Client: This site presents a helix with exposed hydrocarbon side chains, flanked by polar groups and a strand. How does a binder cover the greasy parts while satisfying the polar ones? The target is the proteic killer suppression protein from Alphaproteobacteria, and the binder is a nanobody.

Target sequence: MEISFGDARLCAVFNSFRLLCNSYGRDVAHSIIIRMGVLAAAPSLVTVPRKPPISLKAEEGTYSVTLARARRLRFQPWEKGNSASIELEKITAIEIIGVEA

Starting nanobody: EVQLVESGGGVVQPGGSLRLSCAASGFTISDAVMYWYRQAAGIERELIASITISGYTEYADSVKGRFTISRDNSENTMYLQMNSLRAEDTGLYYCVKGDNIWPPGRLSPDNVHWGQGTLVTVSS

Co-folded model of the target and the binder:
């Protein structure tokens, strides 16, 4: 999938393993890199695993995947649909929102 | 040009072992996050193992304790040691090159490369 960032500072942090470690710790930083690769490799959200350790979860128009230390990587469809039923197979571009507890 | 060539697949009995290899060219394997995926008939591709640049590894729960991902930087090759194989491990196994750094503003599919796969059949 195509991946973008809504916040330039978040993009800068994600673009540097050192900054990821400084911001989130080494274990979370490693899991972020793994999850970003999984999201990039998926043609659409339908192919992102719902099983551990990835555990894709949907919450009111946003989505998250599990990181180390019980953190989550949150993101949303790049093109925010106004439809109540957005099919995962049609979501082919996402925007990273951030890392949650 | 990035190329990934999987090998080592074959037919094995339940409880047996196989070691898969992924020979990489066009990049240094220790400079990328590397993955093993598998695909059984009628099922979507499943991520089963990953290894980061620093050697941090993660496994799907279905293979944890049975499979080991590793790499040999001198041979520019990644491995998957598969032990205690089960019928449900049957499938086409792919190695995948990810990226360790995301370009500012955009990631494109061009940063992710898939091998052609090697077939593993656990006899039943």

Consultant: The structures are models, and every verdict on binding is a computed judgment of the interface, not a measurement. Each trial is compared with the baseline, the best design so far. Numbering runs sequentially along each chain, with no antibody scheme.

Client: What does E58→S + D99→R do to the nanobody?

Consultant: It gives a poorer predicted binder. In CDR2, E58 forms a salt bridge with target R35 and touches I34 and P53, while D99 in CDR3 has no lasting contact. The variant cannot be placed reliably, so losing the charge pair is only a plausible cause.

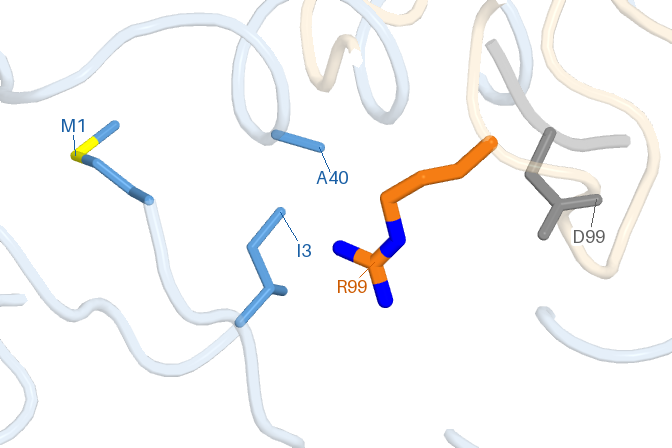
D99→R, overlaid on the earlier pose near target M1, I3 and A40, with the old side chain gray, the new one orange and target residues blue. Only one of the repeated predictions is pictured each time, with dashes for its possible hydrogen bonds; the discussion ignores those that don't recur across predictions.

Client: And D99→S alone?

Consultant: Predicted binding is about the same, so the baseline stays. Neither aspartate nor serine engages the target steadily, which suggests this negative charge is dispensable.

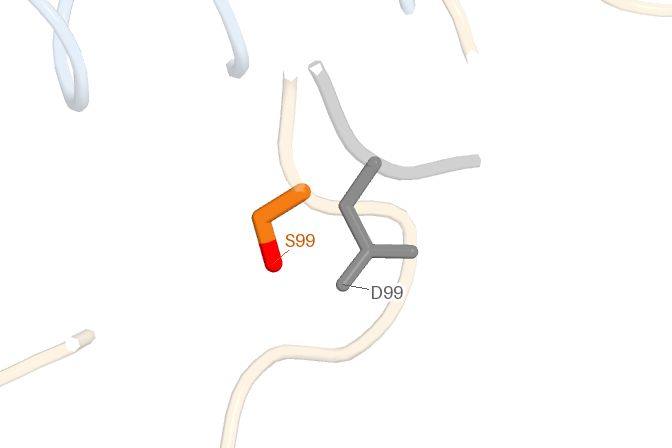
D99→S, with no target residue near enough to draw.

Client: What about I101→H + L107→Y in CDR3?

Consultant: The calculation disfavors the pair. I101 only grazes target N15, but L107 makes a backbone hydrogen bond with target I3 and rests against I3 and A40. Tyrosine may be too bulky there, though the variant has no dependable pose and neither change is isolated.

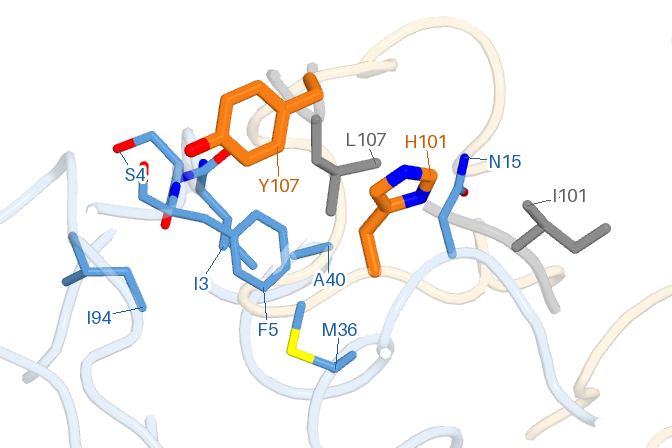
I101→H + L107→Y, overlaid on the earlier pose near target I3, F5, N15, M36 and A40.

Client: How does W102→Q + P104→S fare in the same loop?

Consultant: It is a better predicted binder and becomes the baseline. W102 lay against target M36, G37 and A40, with a backbone hydrogen bond to N15, and P104 touched target C11. Neither replacement holds a steady contact. However, binder I101 now meets target F14, L107 meets M36, and S108 hydrogen-bonds to E2. Shedding bulk and rigidity may let the loop settle differently.

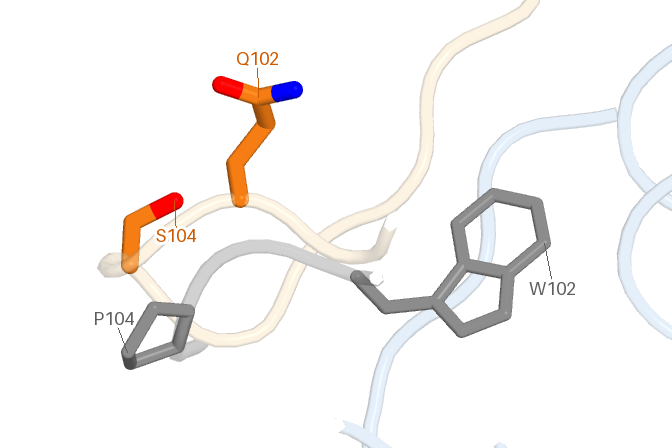
W102→Q + P104→S, with the old binder overlaid on the new pose and no target residue near enough to draw.

Client: What happens with P109→K?

Consultant: It is predicted to stabilize the complex greatly, and is carried forward. This CDR3 proline touched target M1 and E2; lysine instead makes a backbone-to-backbone hydrogen bond with target A40. Binder S108 still touches E2 but loses its hydrogen bond. Proline lacks an amide hydrogen and restricts the chain, so the benefit may owe more to backbone than to charge.

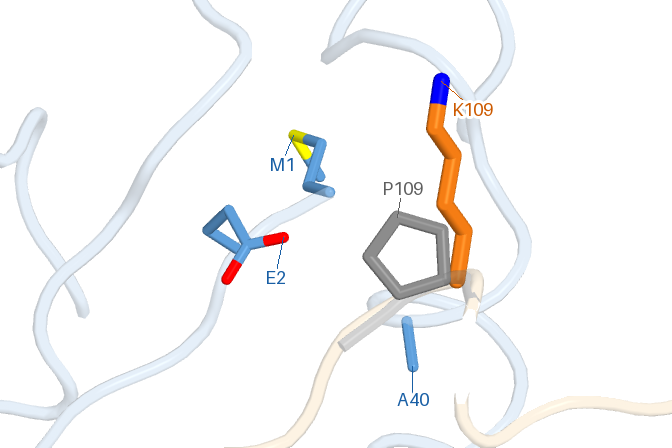
P109→K beside target M1, E2 and A40.

Client: And Q102→L?

Consultant: That change is disfavored by the calculation. Neither residue has a steady target contact, but binder K109 loses its bond to target A40, suggesting an indirect effect through loop shape.

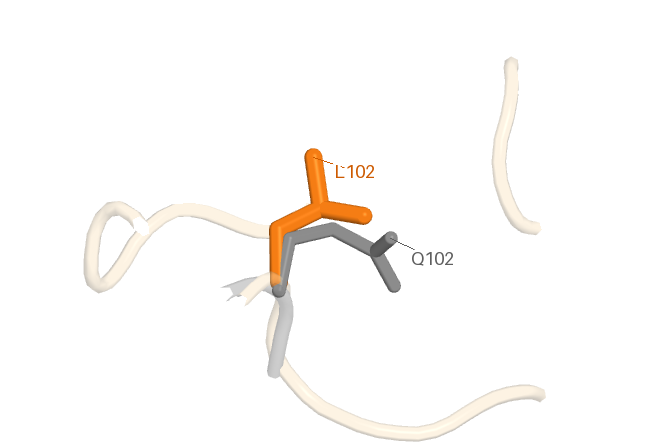
Q102→L, with no target residue close enough to show.

Client: What comes of P103→G + K109→P?

Consultant: The result is a far poorer predicted binder. G103 brushes target N15, where proline had no steady contact. P109 returns to target M1 and E2 and gives up the A40 bond, while binder I101 leaves target M36. This fits proline being unsuitable at 109, although glycine's flexibility could also contribute.

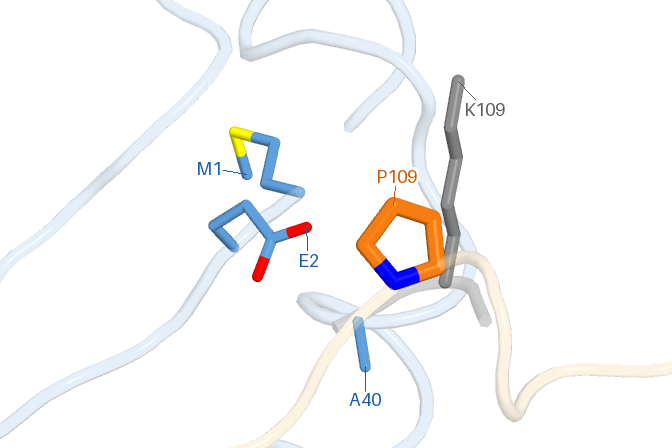
K109→P beside target M1, E2 and A40.

Client: What does G98→F do near the base of CDR3?

Consultant: It leaves predicted binding essentially unchanged and is not kept. Glycine had no steady contact, and the ring reaches target M36 and G37. Meanwhile binder I101 loses target F5 and F14, and framework L47 loses target V38, so gains and losses may cancel.

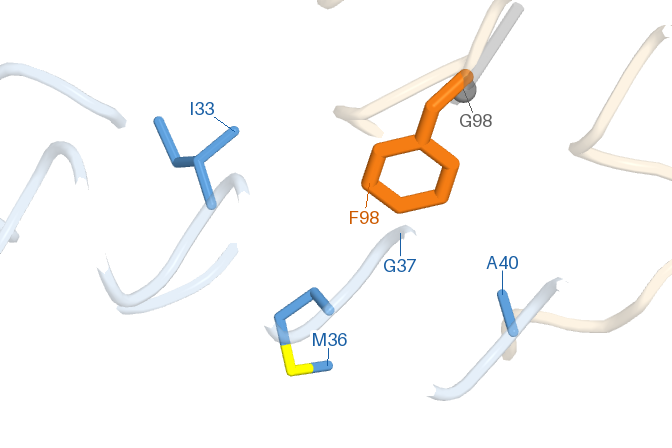
G98→F near target I33, M36, G37 and A40.

Client: And G98→F + N100→L?

Consultant: The calculation favors this pair, and both changes enter the baseline. F98 covers target M36, G37 and A40. Where N100 only skimmed target N15, leucine lies against I33, matching hydrocarbon with hydrocarbon. The same L47 and I101 contacts are lost, but binder V33 and Y35 gain target I34, and T52 gains I33. Since F98 alone is neutral, leucine makes the difference here, though it may need the ring alongside.

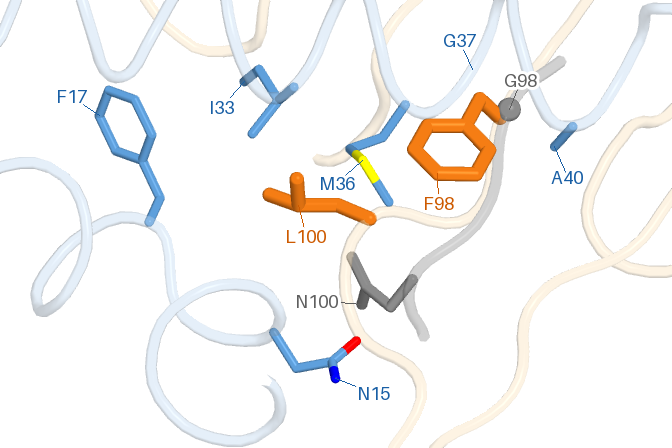
G98→F + N100→L near target N15, F17, I33, M36, G37 and A40.

Client: How about F98→Q + K109→R?

Consultant: Together they are predicted to destabilize the complex. Glutamine hydrogen-bonds to the backbone of target G37 but abandons M36 and A40. K109, by now only loosely touching target M1 and A40, gives way to an arginine against A41 and P43. The new polar bond may not repay the lost ring, but either change could be responsible.

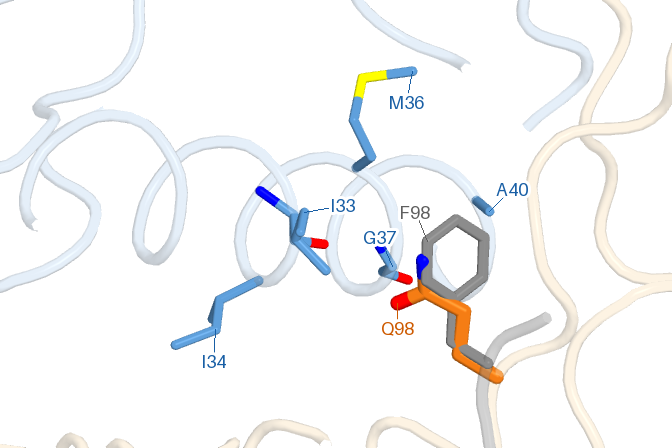
F98→Q near target I33, I34, M36, G37 and A40.

Client: And F98→M by itself?

Consultant: It makes a poorer predicted binder. Methionine retains target G37 but not M36 or A40, and binder L100 loses target I33. Hydrophobicity alone seems insufficient; a broad ring probably suits the shallow surface left by glycine and alanine better than a flexible chain does.

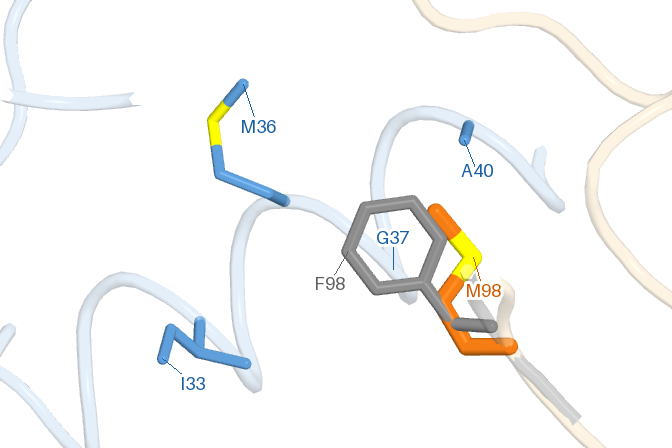
F98→M near target I33, M36, G37 and A40.

Client: What about T52→N + S108→Q?

Consultant: The calculation strongly disfavors it. T52 in CDR2 hydrogen-bonds to target H30 and nestles against H30, I33 and I34. Asparagine loses the bond and I33, and binder Y35 and S50 lose their packing against I34. Position 108 is marginal before and after. Threonine's hydroxyl and methyl may suit this mixed surface, though the trial does not separate the changes.

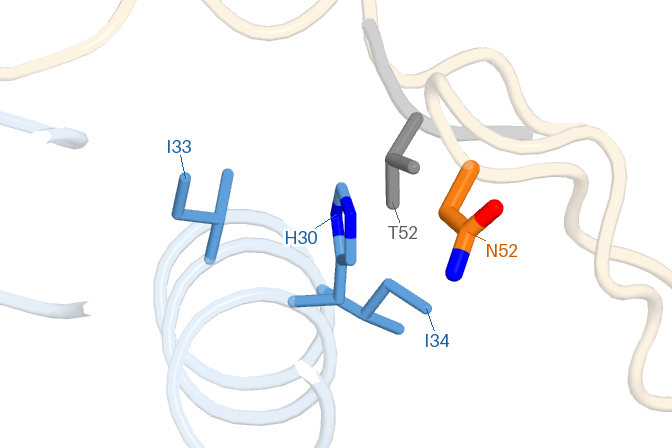
T52→N beside target H30, I33 and I34.

Client: What follows from Y35→P + V112→W?

Consultant: A large destabilization is predicted. Y35 in CDR1 hydrogen-bonds to the backbone of target I34 and covers I34 and G37; V112 in CDR3 sits against target A40 and A41. No trustworthy pose emerges for the variant. Proline might distort the nanobody's strand, or tryptophan might crowd the helix.

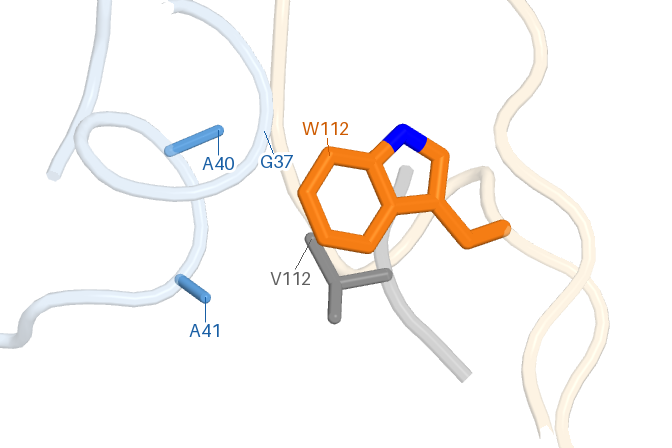
V112→W near target G37, A40 and A41.

Client: And Y56→V in CDR2?

Consultant: This variant is a poorer predicted binder. Tyrosine leans on target H30 and I34, whereas valine makes no steady contact. Binder T52 also loses its bond to H30, although S54 gains one. Valine is probably too short to stand in for the ring.

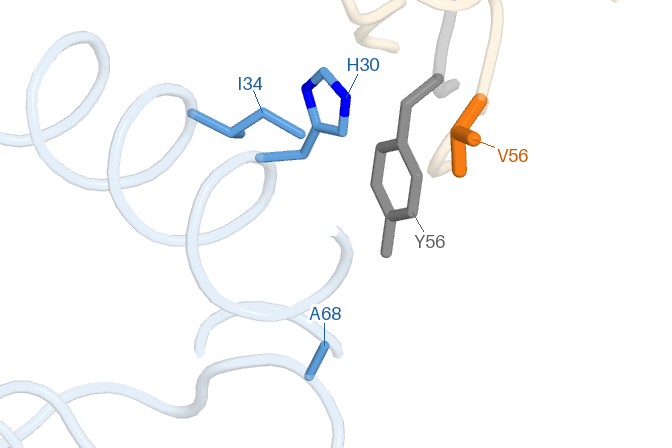
Y56→V near target H30, I34 and A68.

Client: How does S50→M + L107→H turn out?

Consultant: It is heavily disfavored by the calculation. The local contacts do not explain this: position 50 in CDR2 still touches target I34, and H107 keeps the I3 interactions while adding target F5 and M36. Elsewhere, binder T52 loses its H30 bond and I33 contact, and Y56 leaves H30, so a disturbed CDR2 may be the cost.

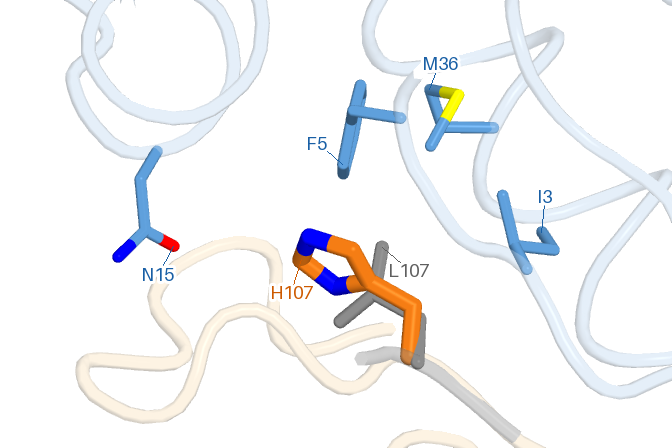
L107→H near target I3, F5, N15 and M36.

Client: What about F98→G + V112→A?

Consultant: These changes are predicted to destabilize the complex severely. Glycine gives up target M36, G37 and A40, and alanine keeps A41 but loses A40. The pose shifts, with binder V33 leaving target I33 and I34 and T52 losing its H30 bond. Together, the larger side chains probably hold the nanobody in register along the helix.

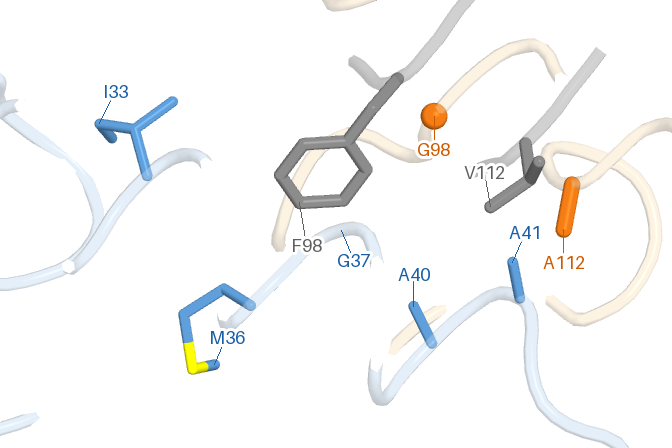
F98→G + V112→A near target I33, M36, G37, A40 and A41.

Client: And Q102→Y + D110→N in CDR3?

Consultant: The prediction is about level, so the baseline stands. In this baseline Q102 has a backbone hydrogen bond to target N15. Tyrosine keeps it, touches target F5 and N15, and bonds to the backbone of F14. Position 110 has no steady contact either way. Why the added contacts bring no gain is unclear.

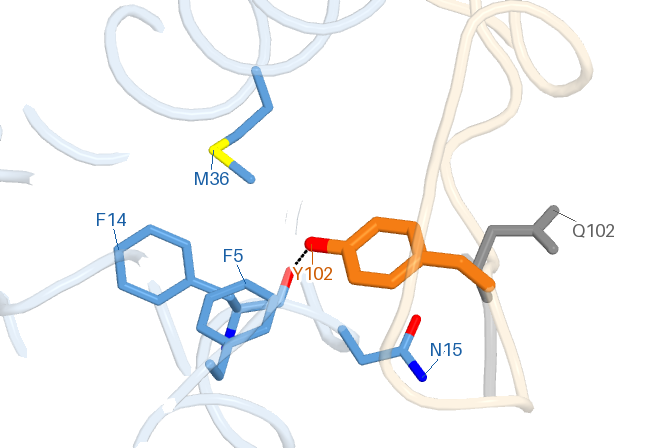
Q102→Y near target F5, F14, N15 and M36.

Client: Which design is best overall?

Consultant: The one carrying G98→F + N100→L + W102→Q + P104→S + P109→K. It is a far better predicted binder than the start, with a confidently modelled interface.

Its sequence: EVQLVESGGGVVQPGGSLRLSCAASGFTISDAVMYWYRQAAGIERELIASITISGYTEYADSVKGRFTISRDNSENTMYLQMNSLRAEDTGLYYCVKFDLIQPSGRLSKDNVHWGQGTLVTVSS

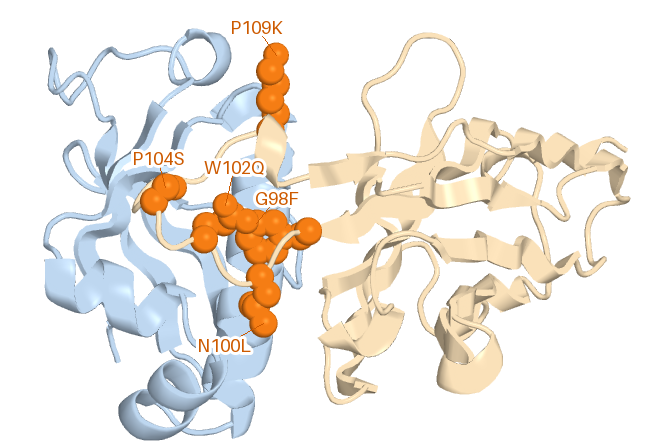
The final complex, with the target pale blue, the binder pale orange and side chains that differ from the start as orange spheres.

Client: So what does this target want from a binder?

Consultant: The predictions favor fitted hydrophobic cover along the target helix from H30 to A41. On the binder, that means an aromatic ring at 98 over target M36, G37 and A40, together with leucine at 100 against I33, and a ring at 56 reaching H30 and I34. The favored design also keeps compact valines at 33 and 112.

Its polar contacts pair binder T52 with target H30, Y35 with the I34 backbone, E58 with R35, and the L107 backbone with I3. Those binder positions change only in paired trials, so their individual worth is less certain.

The predictions argue against proline at 109, leucine at 102, methionine at 98 and valine at 56, and more tentatively against changes that disturb CDR2 around target H30. They give no automatic reward for new contacts, so judge each change by what the whole interface keeps.